The target is a DUF3757 domain-containing protein from Paraburkholderia.

Target sequence: MKKGIFVFTLALGASCHVLADTAESCPSVTAIDKNGDTYMAMTSDGEGTWLGIGLDDDGGITKFSSAKFHPAMDSGSRAAVSCSYELGDGDYADLEFLPRRPEPDLSVDVSTWRQKHDPYGPSYYECTAQSALDCSFDVIRRP

Starting minibinder: MKAIIKVRAYNPDGEELSDWIPVAEDEDGLTFTVELNGKTYTLKFEGGLLKVKNDDDPEYRTYPISPSSSSFPFVIRDGDNVLAIKYKRL

Modelled complex:
């Protein structure tokens, strides 16, 4: 006598992974659009913006130069990343990381980013990788 | 010495919300004001820092500025207000 009852209980386990760290990097040169004196790119997650302003005008971006990370300061300044690009006229454009709100914490890997001292301002971290995409940082969103 | 200070508003998506607005250059030689998006911003350049407050804040926030020659632009964020600031020393 065979009695097989298959009770298929569908357990809807929603593994909701809480949002954690994501990685961002300086935008590649080809991802940056110029409109007048404004330089702009989307963040890699498509939810934020890189924004920079040219000094005196008009050079297209020719190559990535470096990135700076400023940690959050006790005076209420939030952590900031800027990416510097050489223009065709020899000037630079610095693009600022503008994440979607609420603004996240930011951190860098000290094996990639080297601490620098500024005699006139706060210390910062610098990334001088040849590819902008190698100057990456973590975007940390706390629940 | 003389300087030109201009500000432009952006939204967080990087859209221009204004033309370049010249700032009152010389309230006390180092302090400048501008009205933007219904807020009054006070800007102060001091010791390699830009200090900014709005009329909702009793204290300045500090922003490191890149040392450069006679001009530099930078972008700062105050909530939903994004300000581009262009400084040029004449």
């Amino acid at each position: 006598m065979k009695k097989g009852i298959f009770v298929f209980t569908l357990a809807l386990g929603a593994s909701c992974h809480v949002l954690a760290d994501t990685a961002e990097s300086c935008p590649s040169v080809t991802a940056i659009d110029k409109n007048g004196d404004t330089y702009m790119a989307m963040t890699s997650d498509g939810e934020g913006t890189w924004l920079g302003i040219g000094l005196d005008d008009d050079g297209g971006i020719t190559k990535f130069s470096s990135a700076k990370f400023h940690p959050a300061m006790d005076s209420g300044s939030r952590a900031a990343v800027s990416c510097s690009y050489e223009l065709g006229d020899g000037d630079y454009a610095d693009l600022e990381f503008l994440p979607r709100r609420p603004e996240p914490d930011l951190s860098v890997d000290v094996s990639t980013w080297r601490q620098k001292h500024d005699p006139y301002g706060p210390s910062y971290y610098e990334c001088t990788a040849q590819s902008a995409l190698d100057c990456s940082f973590d975007v940390i969103r706390r629940p | 010495m003389k300087a030109i200070i201009k500000v432009r508003a952006y939204n967080p998506d990087g859209e221009e919300l204004s033309d370049w607005i010249p700032v009152a250059e010389d309230e006390d030689g180092l302090t400048f004001t501008v009205e933007l998006n219904g807020k009054t911003y006070t800007l102060k350049f001091e010791g390699g820092l830009l200090k900014v407050k709005n009329d909702d804040d009793p204290e300045y926030r500090t922003y490191p500025i890149s040392p450069s020659s006679s001009s530099f632009p930078f972008v700062i964020r105050d909530g939903d207000n994004v300000l581009a600031i262009k400084y040029k020393r004449l």

All structures and outcomes here are computed predictions, and none has been tested experimentally.

## Trial 1: W20Y and T62E

Relative to the starting binder, our first baseline, W20Y with T62E makes the predicted interaction weaker. Binder Trp20 hydrogen-bonds to target Asp37 and lies against Ile53, while binder Thr62 hydrogen-bonds to target Ser75 and Ser77. Neither replacement holds a steady contact, so either could be responsible. Both edits are dropped.

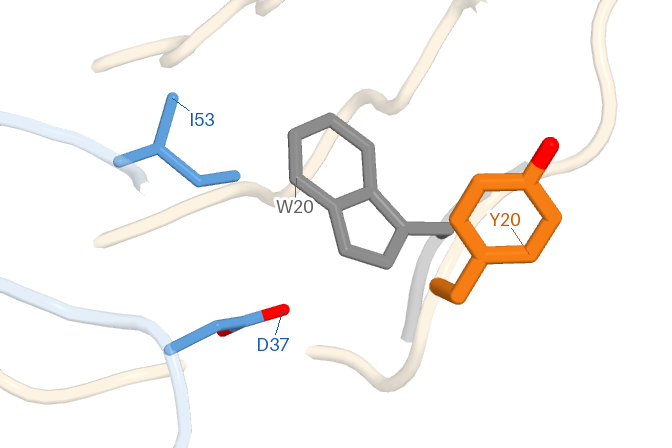
W20Y near target Asp37 and Ile53, with the old side chain gray, the new one orange and target residues blue. In every panel, a dashed line is a polar contact in that particular model; the text counts only contacts that most of the models share.

## Trial 2: W20A and R77S

Per the model, W20A with R77S probably leaves recognition of the target intact. The binder gives up Trp20's interactions, plus Arg77's salt bridge to target Glu103 and hydrogen bond to the Pro99 backbone. However, the pose shifts: binder Lys6 reaches target Asp37 and Ile53, and binder Ser71 bonds to the backbone of target Tyr92, which may compensate. The baseline stays.

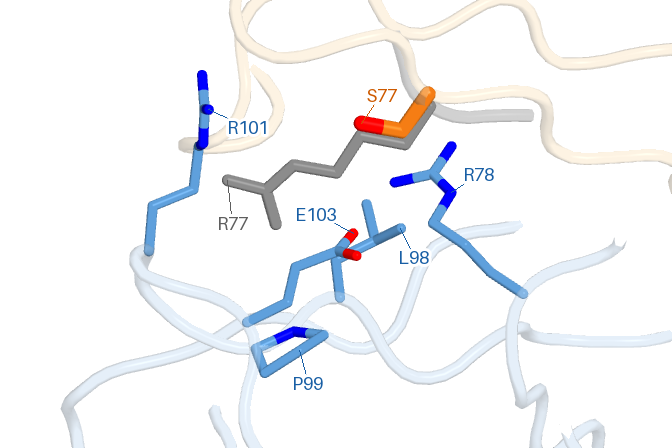
R77S with target Arg78, Leu98, Pro99, Arg101 and Glu103.

## Trial 3: S71V and G79S

Next to the baseline, the S71V/G79S variant is predicted to bind worse. Binder Val71 rests against target Leu55, which serine only grazes, and binder position 79 stays at the fringe of target Arg101. These contacts don't explain the decline. Neither edit is kept.

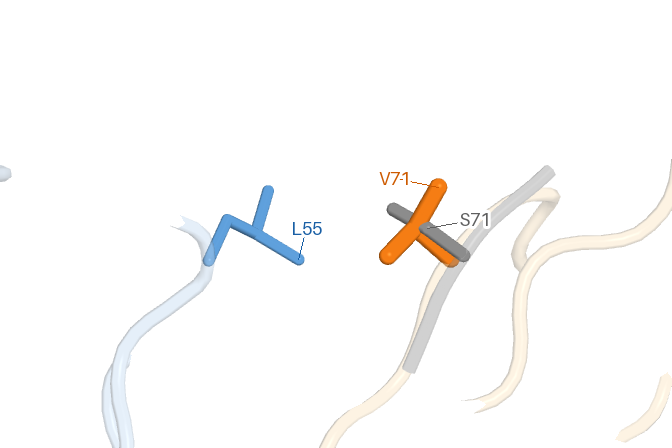
S71V beside target Leu55.

## Trial 4: Y63K and D80N

Y63K with D80N weakens the modelled interaction relative to the baseline. Binder Lys63 gains a salt bridge to target Glu96, but neutralizing binder Asp80 removes the one to target Arg101. Hydrogen bonds to target Thr38 and the Leu55 backbone also disappear. The new charge pair apparently cannot cover those losses, and the edits are discarded.

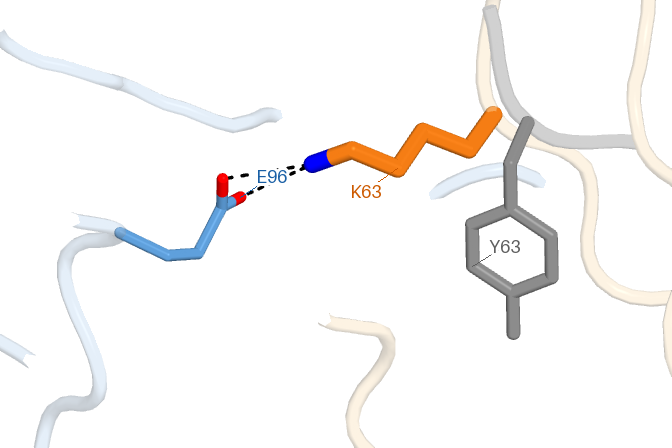
Y63K beside target Glu96.

## Trial 5: G48N and S68R

According to the model, G48N with S68R probably enhances recognition greatly. Both binder loop positions previously offer little or no contact. Now binder Asn48 hydrogen-bonds to target Asp118 and nestles against Tyr120, pairing backbone to backbone with it. Binder Arg68 forms a salt bridge with target Asp94, hydrogen-bonds to Ser84 and lies against Tyr92. Nearby, binder Ser66 gains a hydrogen bond to target Lys68.

Asparagine's amide can donate to a carboxylate, and arginine's long, flat-tipped cation suits an acid next to an aromatic ring. The credit can't be divided between the edits, and both enter the baseline.

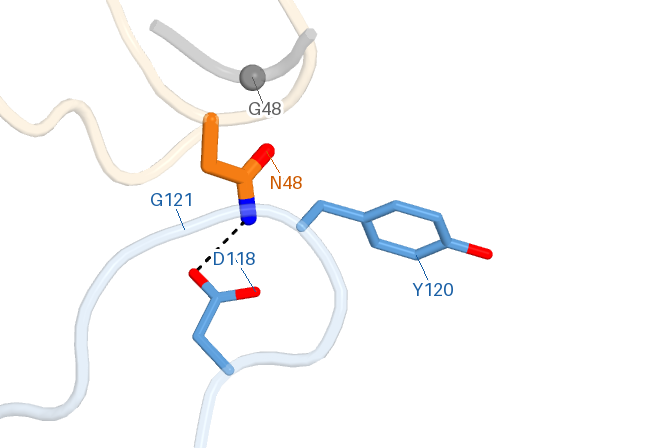
G48N with target Asp118, Tyr120 and Gly121.

## Trial 6: E46M and K86Q

Against this new baseline, the E46M/K86Q variant is expected to bind far worse. Binder Lys86 makes a salt bridge to target Asp37 and both touches Leu55 and bonds to its backbone. The shorter, neutral glutamine does none of this. Binder Glu46 has only a glancing contact with target Tyr120 to lose, so K86Q is the likelier cause, though it isn't tested alone. Both are dropped.

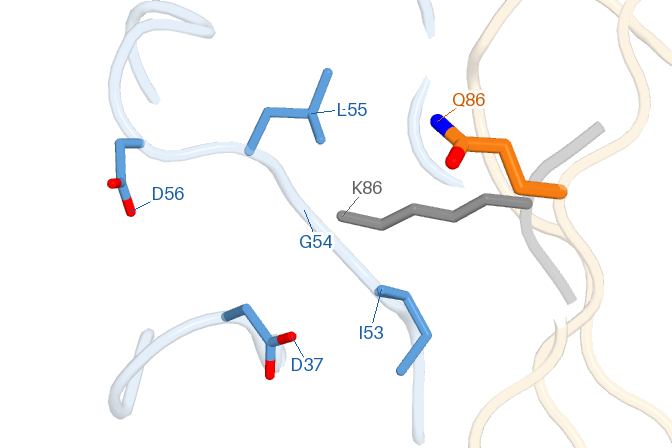
K86Q with target Asp37, Ile53, Gly54, Leu55 and Asp56.

## Trial 7: Y10F and R77Q

Relative to the baseline, Y10F with R77Q makes the computed interaction weaker. Binder Phe10 still covers target Leu51 and Ile53 but lacks the hydroxyl to bond with Thr38. Binder Gln77 settles against target Leu98, giving up the Glu103 salt bridge and the Pro99 hydrogen bond. Packing alone seems a poor substitute here, and the baseline stands.

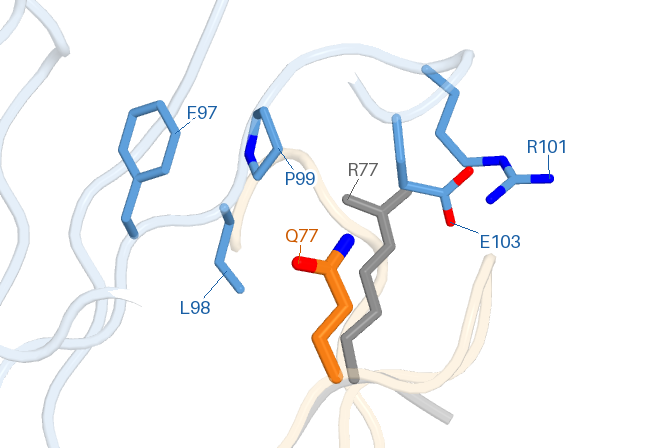
R77Q with target Phe97, Leu98, Pro99, Arg101 and Glu103.

## Trial 8: R68K and R77Y

Per the model, R68K with R77Y probably impairs recognition severely. Binder Lys68 keeps the charge yet loses hold of target Ser84, Tyr92 and Asp94, suggesting that arginine's reach and shape matter. Binder Tyr77 lies across target Leu98, Pro99 and Glu103 without arginine's polar bonds. Binder Asn48 also loses its hydrogen bonds. Neither edit carries forward.

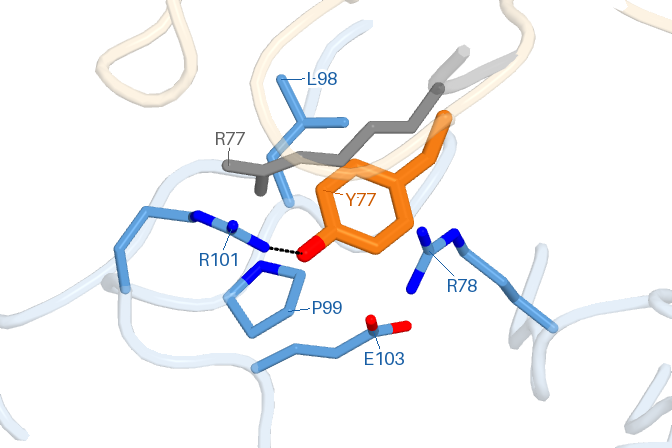
R77Y with target Arg78, Leu98, Pro99, Arg101 and Glu103.

## Trial 9: L49I and V75Y

Next to the baseline, the L49I/V75Y variant shows much poorer predicted binding. Binder Tyr75 keeps valine's contacts with target Leu51 and Glu96 and adds hydrogen bonds to the Leu51 and Ile53 backbone. But binder Ile49 loses target Pro122, and neighboring binder Asn48 no longer bonds to target Asp118 or Tyr120. Disturbing that loop may outweigh the local gain. The pair is rejected.

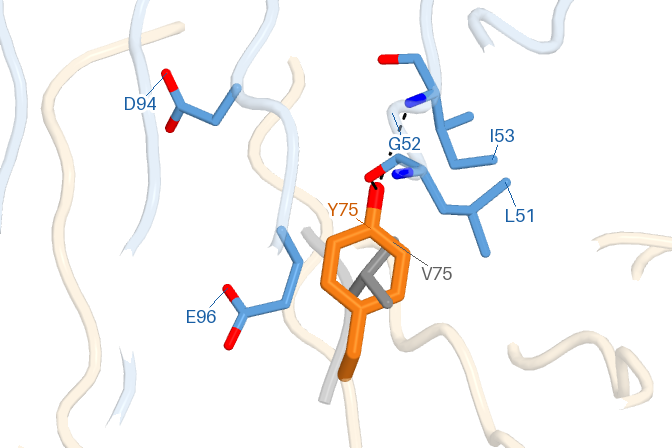
V75Y with target Leu51, Gly52, Ile53, Asp94 and Glu96.

## Trial 10: L49Q and A84V

L49Q with A84V makes the modelled interaction far weaker than the baseline's. The binder's polar Gln49 gives up target Pro122 and only brushes Tyr120. Binder Val84 still meets target Ile53, but binder Arg8, Tyr10 and Trp20 lose their polar bonds to target Asp37 or Thr38, perhaps because extra bulk shifts the sheet. Both edits are dropped.

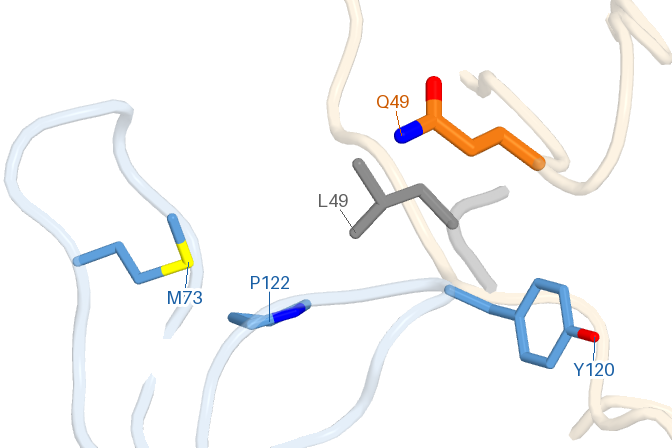
L49Q with target Met73, Tyr120 and Pro122.

## Trial 11: E16R and L49Y

The model suggests that E16R with L49Y sharply impairs recognition. Replacing binder Glu16 removes a like charge near target Asp37, but the arginine finds no partner. Binder Tyr49 keeps target Pro122 and adds Met73, while binder Asn48 loses its backbone bond to target Tyr120 and binder Trp20 its bond to target Asp37. The larger ring may displace the loop. The baseline is unchanged.

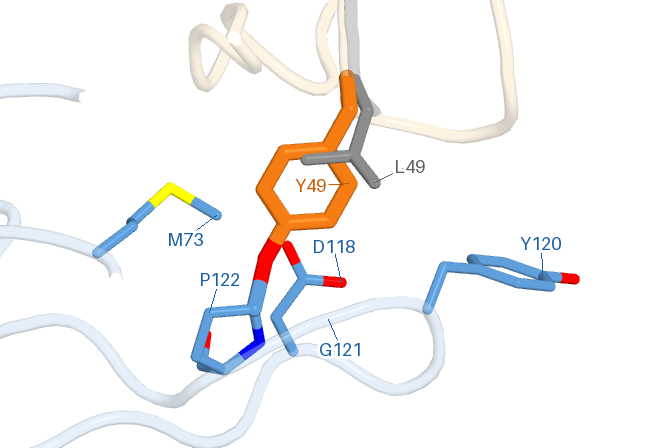
L49Y with target Met73, Asp118, Tyr120, Gly121 and Pro122.

## Trial 12: S71A and K88R

Compared with the baseline, the S71A/K88R variant is predicted to bind better. Binder position 71 touches target Leu55 before and after, position 88 has no stable contact either way, and binder Arg77 gains packing against target Leu98. A small nonpolar group may suit the leucine better than a hydroxyl does, but the contacts don't settle the cause. Both edits join the baseline.

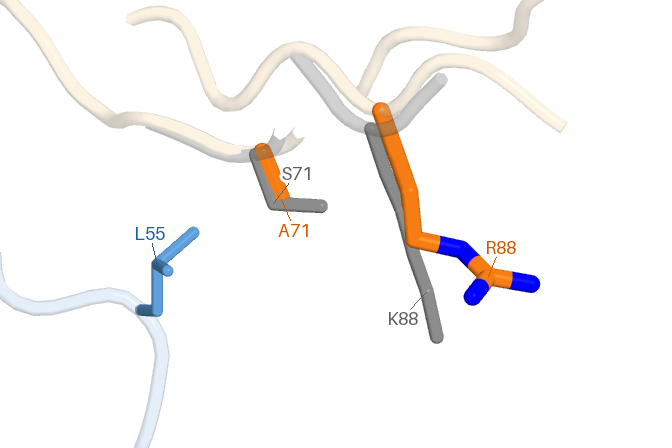
S71A and K88R, shown with target Leu55.

## Trial 13: P64V and I76V

Relative to the updated baseline, P64V with I76V weakens the predicted interaction. Binder Pro64 fits against target His70, Met73 and Pro122, and valine misses Met73. Binder position 76 has no lasting target contact in either form. The proline ring may be the better fit, although an indirect effect of I76V is possible. Neither is kept.

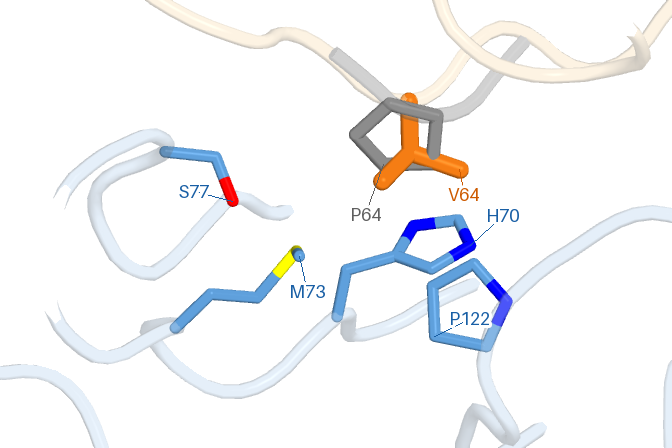
P64V with target His70, Met73, Ser77 and Pro122.

## Trial 14: Y63M and D80E

Per the model, Y63M with D80E probably impairs recognition badly. Binder Met63 loses tyrosine's contact with target Ser77. Binder Glu80 is still acidic but fails to keep the salt bridge to target Arg101, so length may matter as well as charge. Binder Asn48's hydrogen bonds vanish too. The edits are discarded.

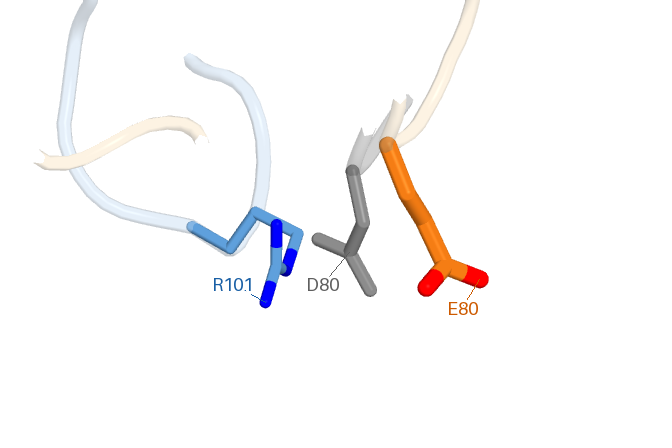
D80E beside target Arg101.

## Trial 15: N48A and P73M

Next to the baseline, the N48A/P73M variant is expected to bind far worse. Binder Ala48 still touches target Tyr120 but bonds to neither it nor Asp118. Binder Met73 keeps target Ile53 and Gly54 but loses Leu55, as does binder Lys86. Separate patches suffer together, so either edit could be responsible. The baseline stays.

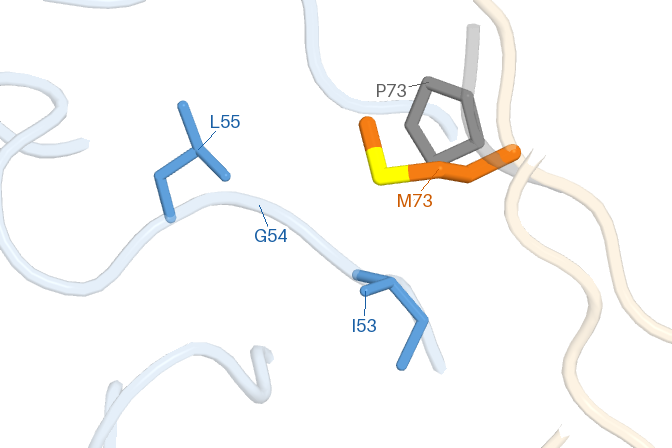
P73M with target Ile53, Gly54 and Leu55.

## Trial 16: R8H and R61L

R8H with R61L makes the predicted interaction far weaker than the baseline's. Beforehand, binder Arg8 forms a salt bridge with target Asp37, and binder Arg61 only skims target Ser75 and Gly76. The variant can't be placed reliably on the target, so blaming the salt bridge is only a guess. Both edits are dropped.

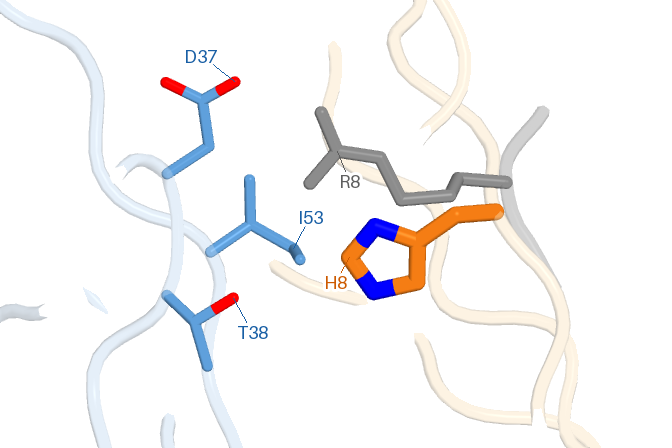
R8H with target Asp37, Thr38 and Ile53.

## What this target wants

The best design comes from trial 12 and carries G48N, S68R, S71A and K88R. It is predicted to bind far better than the start, with a confidently modelled interface.

Final sequence: MKAIIKVRAYNPDGEELSDWIPVAEDEDGLTFTVELNGKTYTLKFEGNLLKVKNDDDPEYRTYPISPRSSAFPFVIRDGDNVLAIKYRRL

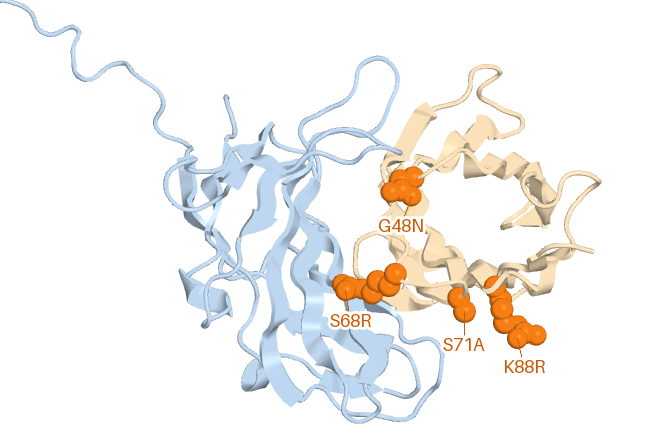
The final complex, with the target pale blue, the binder pale orange and side chains changed from the start as orange spheres.

The predictions favor a binder sheet that covers the target's hydrophobic Leu51, Ile53, Leu55 and Leu98. The binder does this with aromatic Tyr10 and Trp20 and compact Ala71, Pro73, Val75, Val82 and Ala84, while its Leu49 and Pro64 meet target Pro122.

Around that surface they favor matched charges: binder Arg8 and Lys86 at target Asp37, binder Arg77 at target Glu103, and binder Asp80 at target Arg101. The largest predicted gain comes from recruiting binder loops together, with an amide at position 48 for target Asp118 and Tyr120, and an arginine at position 68 for target Ser84, Tyr92 and Asp94.

Since the edits come in pairs, single-position rules are tentative. Still, the predictions generally disfavor removing salt bridges, swapping in same-charge side chains of different reach at binder positions 68 and 80, replacing binder Leu49, or enlarging the compact sheet residues. Be especially wary of edits that gain a local contact while the binder's Asn48 loop loses its hydrogen bonds.